# Mutating a minibinder against a carrier domain-containing protein

The target is a carrier domain-containing protein from Actinomycetes.

Target sequence: MDGAKVLSETTPDATAGRDITREVIRSVAAMTRRRPEDITGATRFHQDLDFDSTNVLELLMRLEADLDIEFDPDTFGTSAFETVDSLAAHVRTVFGA

Starting binder: PPREELLKMFKELEKELAPKLKPILKAAPGLSEETIRIITFIILLPIILSIYFIYKKIKKKLN

A model of the two together, with the target as the first chain:
């Protein structure tokens, strides 16, 4: 549990750098009309959120636009789309270059 | 085309492909419905993503 993130009125001031996991959660929450608090890093896209392959694609498109990045299929496999954490880790490698 | 129009096209493609895969998987003994859905997702995901990234590569060359 991230202590700074458990308050009901949370400000994102601790994210002067990029908080990739939060950005993924925000996009997923918007796509599924869930509260961000109901989504964790361990949440599985297909098994928990009932994502099909087009839902995963939509999430990628949202992240590319929101983060102003371009994903390269040669740098990741489909295992990156198992959980929120796995996707966030891959997105971080795009920024870490 | 706008992002929404592209997603509609991919949703139609997935709707066309998934019904063709599921009967083949159901013919295999011992697979639960949940397992069949997961396998279908694993097969379709790289197909959909590959088509999208090929489209993006072509679009970038036109810039």
């Amino acid at each position: 549990m991230d202590g700074a993130k458990v308050l009901s009125e949370t400000t994102p001031d601790a994210t002067a750098g990029r908080d990739i996991t939060r950005e993924v959660i925000r996009s997923v929450a918007a796509m599924t009309r869930r509260r961000p608090e109901d989504i964790t890093g361990a949440t599985r896209f297909h098994q928990d959120l009932d994502f099909d392959s087009t839902n995963v694609l939509e999430l990628l498109m949202r992240l590319e636009a929101d983060l102003d990045i371009e994903f390269d299929p040669d740098t990741f496999g489909t295992s990156a789309f198992e959980t929120v954490d796995s996707l966030a880790a891959h997105v971080r490698t795009v920024f870490g270059a | 085309p706008p992002r929404e129009e592209l997603l509609k096209m991919f949703k139609e493609l997935e709707k066309e492909l998934a019904p063709k895969l599921k009967p083949i998987l159901k013919a295999a003994p011992g697979l639960s419905e949940e397992t069949i859905r997961i396998i279908t997702f694993i097969i379709l995901l790289p197909i959909i993503l590959s088509i999208y990234f090929i489209y993006k590569k072509i679009k970038k060359k036109l810039n």

All structures and binding outcomes here are predictions, with no measurements behind them.

## L49W

Binder L49, on helix 2, sits against target L57, L60 and F81. L49W is evaluated for its effect on predicted binding, and the call is strongly unfavorable. The mutant has no reliable docking position, perhaps because an indole is too large for this hydrophobic patch. The starting design remains the parent.

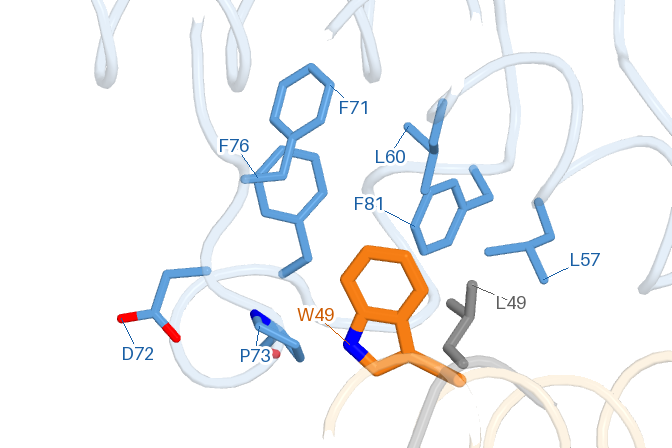
L49W beside target L57, L60 and F81, with the old side chain gray, the new one orange and target residues blue. In every panel, a dashed line is a polar contact in that particular model; the description keeps to bonds found in a majority of the models.

## K11Q/K56Y/K60L

Binder K11, on helix 1, touches target T54, while K56 and K60 on helix 2 form salt bridges with target E64 and E70. K11Q/K56Y/K60L greatly weakens predicted binding. No convincing complex emerges, plausibly because both glutamates lose their positive partners.

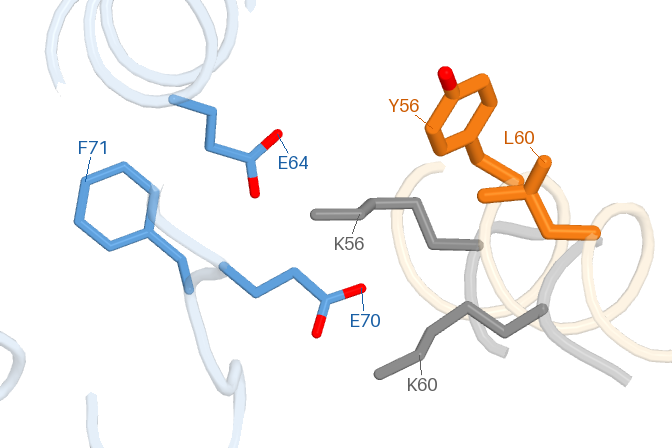
K56Y and K60L with target E64, E70 and F71.

## R3F/L7E/F41R

Binder R3, in the N-terminal loop, touches target M61; L7 on helix 1 meets target T54, L57, E58 and M61; and F41 on helix 2 covers target H46, D52, S53 and V56. Introducing R3F/L7E/F41R is expected to lower binding sharply. The binder's placement becomes uncertain. Charging two hydrophobic packing positions is a likely cause, though the mutations cannot be separated.

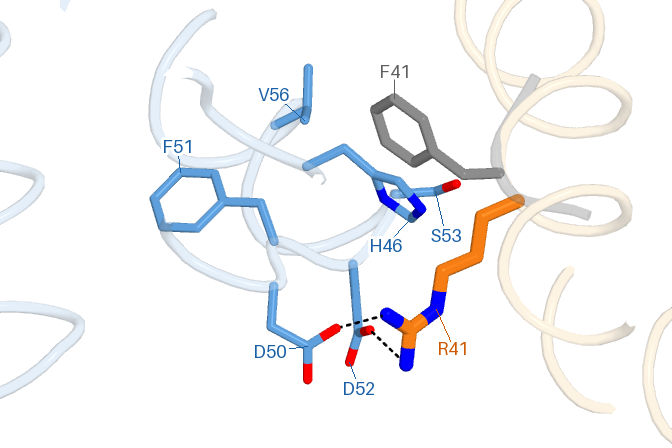
F41R with target H46, D52, S53 and V56.

## K11Q/F53W/K60I

In the parent, K11 touches target T54, K60 pairs with target E70, and F53 on helix 2 rests against target F71, P73 and F76. Predicted affinity for the K11Q/F53W/K60I mutant goes down.

Q11 still touches T54, but I60 only grazes E70. W53 hydrogen-bonds to the F71 backbone and contacts target D72 and P73, losing F76. One new hydrogen bond probably cannot repay the lost aromatic packing and charge pair, even with an added bridge from binder R37 to target D50.

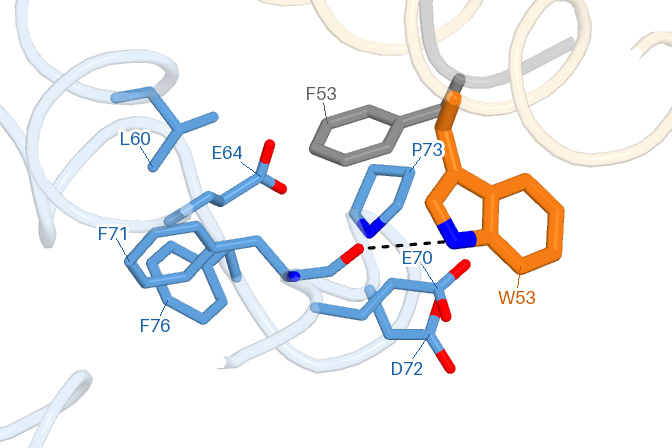
F53W with target F71, D72, P73 and F76.

## E14Q/F41Y/L44A

Binder E14, on helix 1, hydrogen-bonds to the backbone of target S53 and T54 and to the T54 side chain, despite the nearby negative charge of target D52. Binder F41 lies against that same region, and L44 just brushes S53. Basically, E14Q/F41Y/L44A pushes predicted binding steeply downward. There is no trustworthy pose to inspect, but glutamine may cap the start of the target helix less well than a carboxylate.

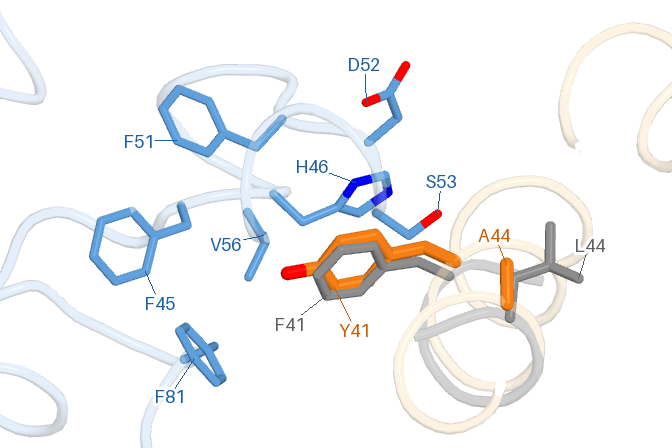
F41Y and L44A with target H46, D52, S53 and V56.

## L6F/L7R

Both helix 1 leucines touch target M61, and L7 also reaches target T54, L57 and E58. When L6F/L7R is evaluated, the computed call is strongly unfavorable. The binder finds no well-defined position, suggesting that the surface around M61 resists the added bulk, the charge, or both.

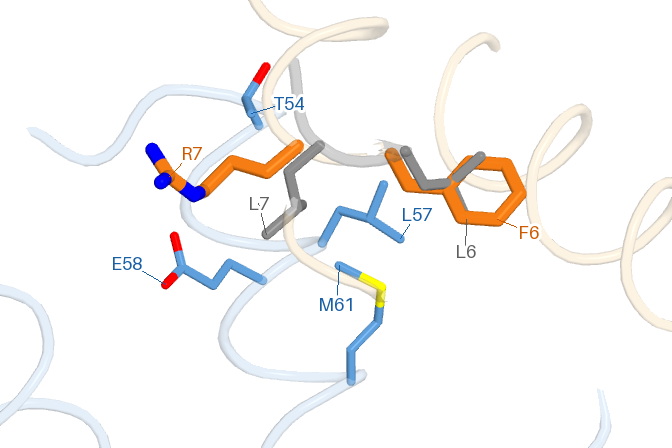
L6F and L7R with target T54, L57, E58 and M61.

## Y52L/K56R

Binder Y52, on helix 2, lies across target L57 and M61 and hydrogen-bonds to target E64, which also pairs with binder K56. Y52L/K56R severely weakens modelled binding. No dependable complex results. Arginine preserves the charge, so suspicion falls on leucine, which lacks both the ring and the hydroxyl of tyrosine.

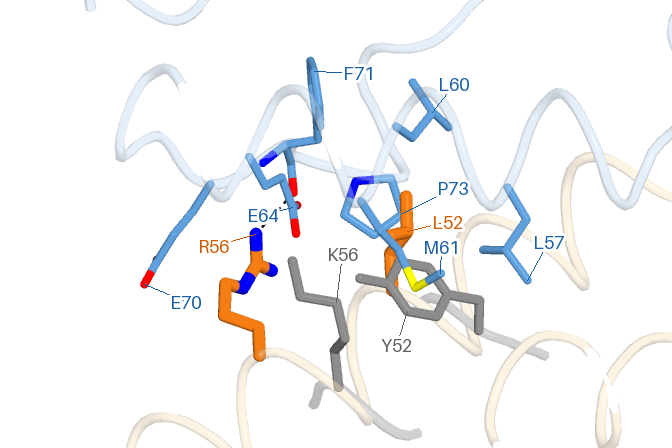
Y52L and K56R with target L57, M61, E64 and E70.

## E14G/F41L

Binder E14 hydrogen-bonds to target S53 and T54, next to where F41 covers target H46, D52, S53 and V56. Introducing E14G/F41L is predicted to lower binding greatly. The docking is unresolved. Glycine removes the hydrogen-bonding side chain and may loosen helix 1, while leucine offers less packing surface; either could matter.

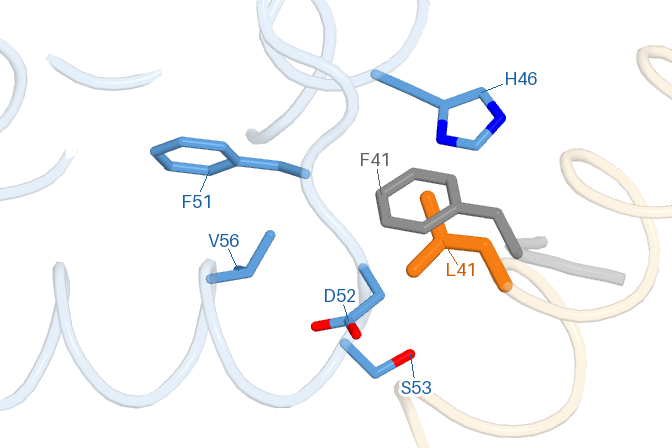
F41L with target H46, D52, S53 and V56.

## R3N/K11R

The parent, still the starting design, has R3 against target M61 and K11 against target T54. Predicted affinity for the R3N/K11R mutant goes up, and it becomes the parent.

N3 scarcely reaches M61, while R11 keeps T54 and adds a salt bridge to target D52. Binder R37 also bridges to target D50. Better charge matching along this acidic loop is a reasonable explanation, although neither mutation is tested alone.

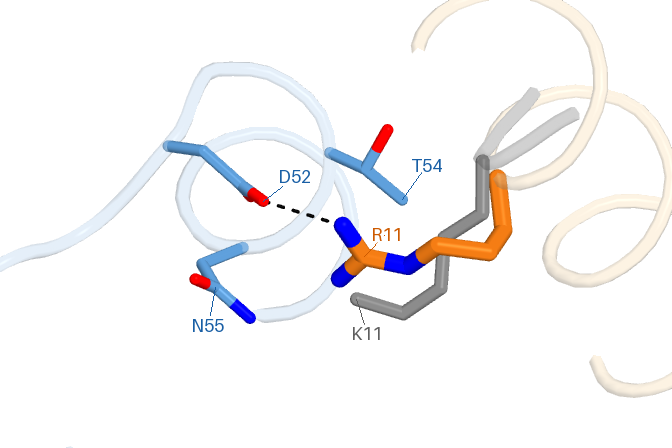
K11R with target D52, T54 and N55.

## L44A/L49F

In the new parent, L44 skims target S53, and L49 contacts target L57 and F81. Basically, L44A/L49F pushes computed binding downward, so neither mutation is kept.

A44 remains marginal, F49 adds target V56, L60 and F76 to its neighbors, and binder R37 loses target D50. Touching more residues need not mean fitting better: the ring may crowd the patch, as suspected for tryptophan, though L44A could contribute.

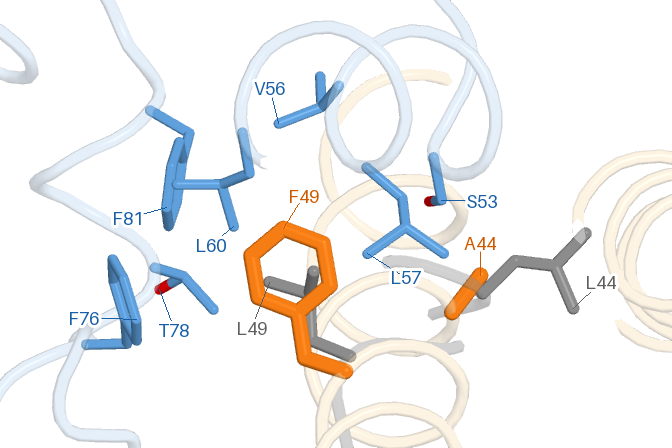
L44A and L49F with target S53, L57, L60, F76 and F81.

## L7R/Y52I

Binder L7 now touches target E58 and M61, while Y52 spans target L57, M61 and E64. On evaluation, the predicted effect of L7R/Y52I is strongly unfavorable. The binder cannot be placed with confidence. Disturbed packing around M61 and the missing tyrosine hydroxyl would fit the earlier results at these positions.

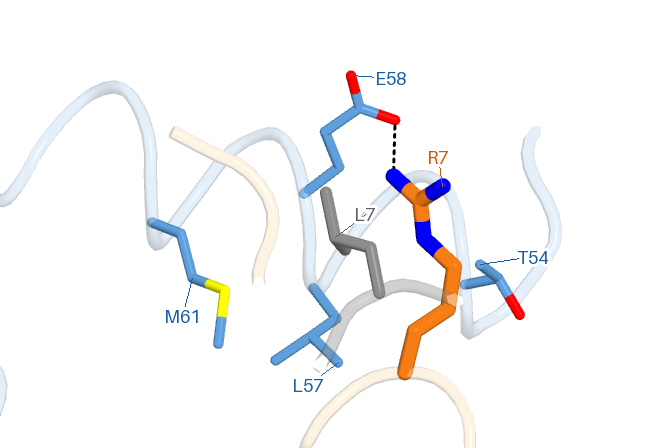
L7R with target T54, L57, E58 and M61.

## R11Q/E14K

Binder R11 pairs with target D52, while E14 sits close to that like charge and hydrogen-bonds to target S53 and T54. R11Q/E14K weakens predicted binding, and the parent stands.

K14 takes over the D52 salt bridge, and Q11 retains only its T54 contact. The E14 hydrogen bonds vanish, as do those from the binder backbone at F10 and L45 to target T54 and S53. That network seems worth more than relieving the charge repulsion.

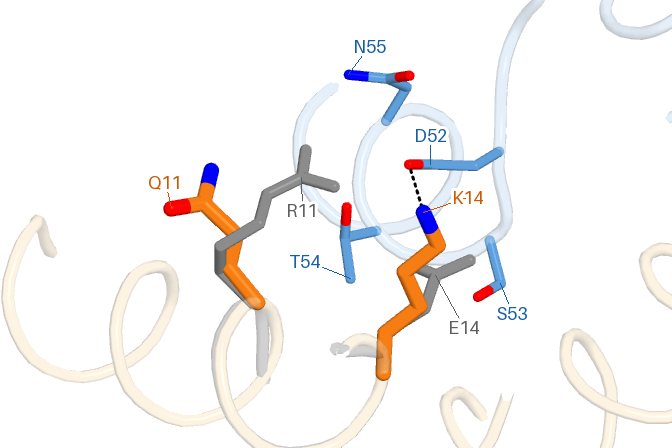
R11Q and E14K with target D52, S53 and T54.

## R37S/I38Y/K56R

Along binder helix 2, R37 pairs with target D50, I38 touches target H46 and Q47, and K56 bridges target E64 and E70. Introducing R37S/I38Y/K56R is expected to raise binding, and all three mutations carry forward.

S37 trades the salt bridge for a hydrogen bond to H46, Y38 keeps both neighbors, and R56 retains the E64 bridge. The backbone of binder F41 gains a hydrogen bond to target S53. A closer fit around H46 may be responsible, but the credit cannot be divided.

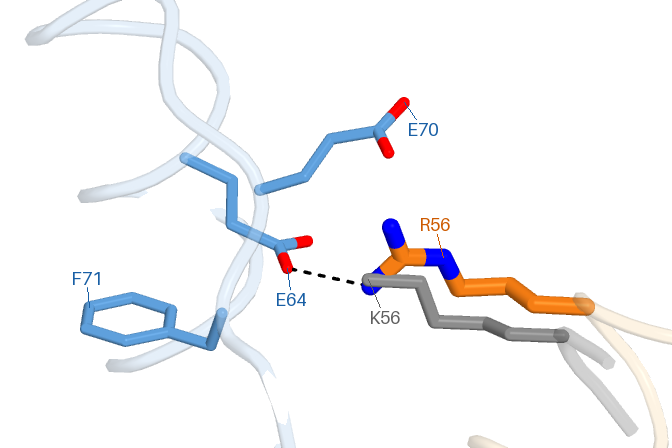
K56R with target E64, E70 and F71.

## P46I

Binder P46 sits within helix 2, against target T78. Basically, P46I pushes predicted binding upward, giving a new parent.

I46 also touches T78, and binder F41 loses a contact with target F51, so the contacts do not explain the gain. Replacing proline restores a backbone NH and may make the helix more regular.

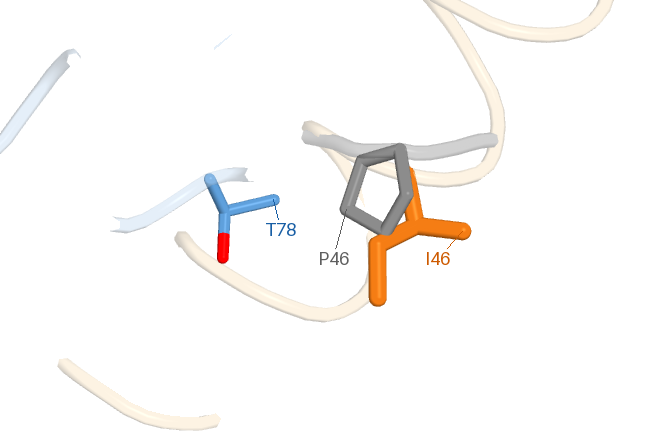
P46I with target T78.

## L49F/Y52R/R56E

Binder L49 contacts target L57 and F81, and Y52 meets target L57, M61 and E64. Binder R56 pairs with E64 and hydrogen-bonds to the target F71 backbone. L49F/Y52R/R56E is evaluated, and the computed call is strongly unfavorable, leaving the parent in place.

F49 adds target V56 and L60, while R52 bridges to E64 but leaves M61. E56 lands near the like charge of target E70, and binder F53 loses target F71 and F76. Repulsion and disrupted aromatic packing probably combine here.

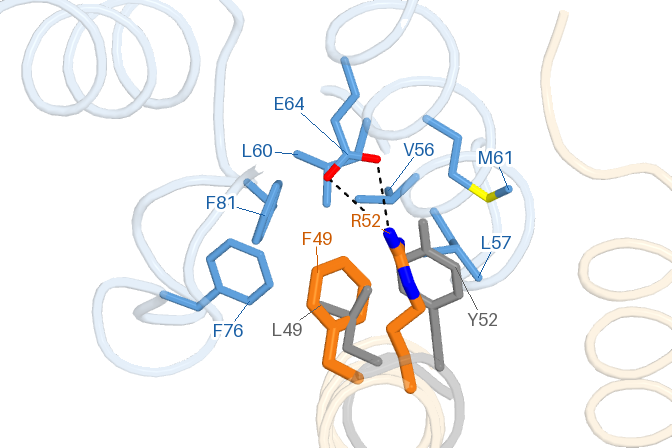
L49F and Y52R with target L57, L60, M61, E64 and F81.

## L25I/I36V

Neither binder L25, on helix 1, nor I36, on helix 2, touches the target consistently. L25I/I36V leaves predicted binding essentially unchanged and is not kept. The replacements also make no lasting contact, which probably explains the tolerance, although binder L49 loses its contact with target L57.

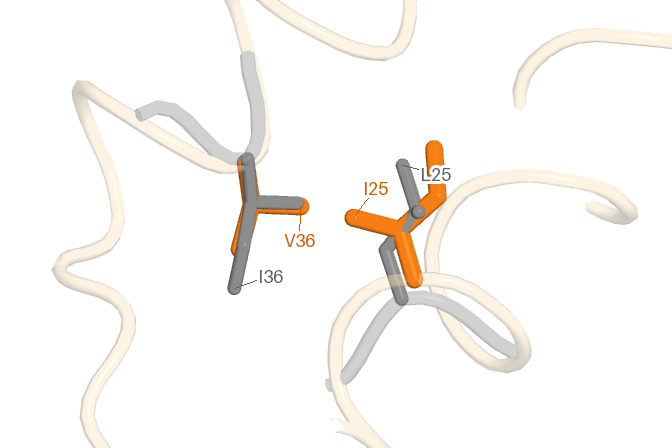
L25I and I36V, with no target residue near enough to draw.

## The final design and what the target favors

The best design carries R3N/K11R/R37S/I38Y/P46I/K56R. Its interface is confidently modelled, and its predicted binding is far better than that of the starting design.

Final binder: PPNEELLKMFRELEKELAPKLKPILKAAPGLSEETISYITFIILLIIILSIYFIYRKIKKKLN

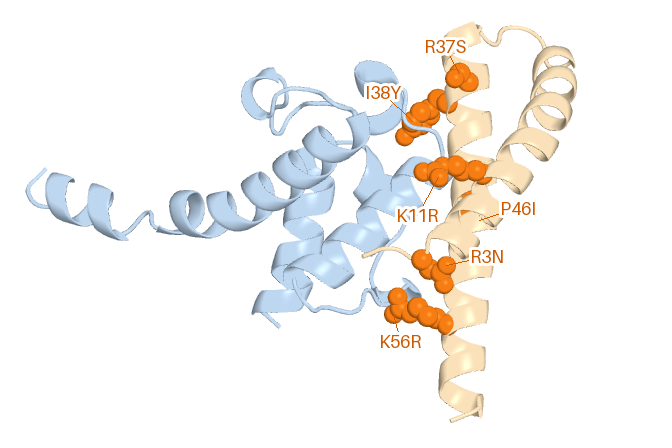
The final complex, with the target pale blue, the binder pale orange and the mutated side chains as orange spheres.

The predictions favor a hydrophobic center with side chains of the proper size: binder L7 against target L57 and M61, L45 and L49 against target F81, and F53 against target F71, P73 and F76. Binder F41 covers target H46 and V56, while Y52 combines packing with a hydrogen bond to target E64. Isoleucine is preferred to proline at binder position 46.

Around that center, they favor binder E14 hydrogen-bonding to target S53 and T54, and positive side chains at 11, 56 and 60. In the final model these pair with target E58, E64 and E70, respectively, with R11 having switched from D52. Binder S37 and Y38 appear to suit target H46 and Q47.

The predictions disfavor binders with aromatics at 49, charges at 7 or 41, replacements for E14 or Y52, or lost positive charge at 56 or 60. Only L49W and P46I are tested alone, so the other preferences are inferred from combined mutations.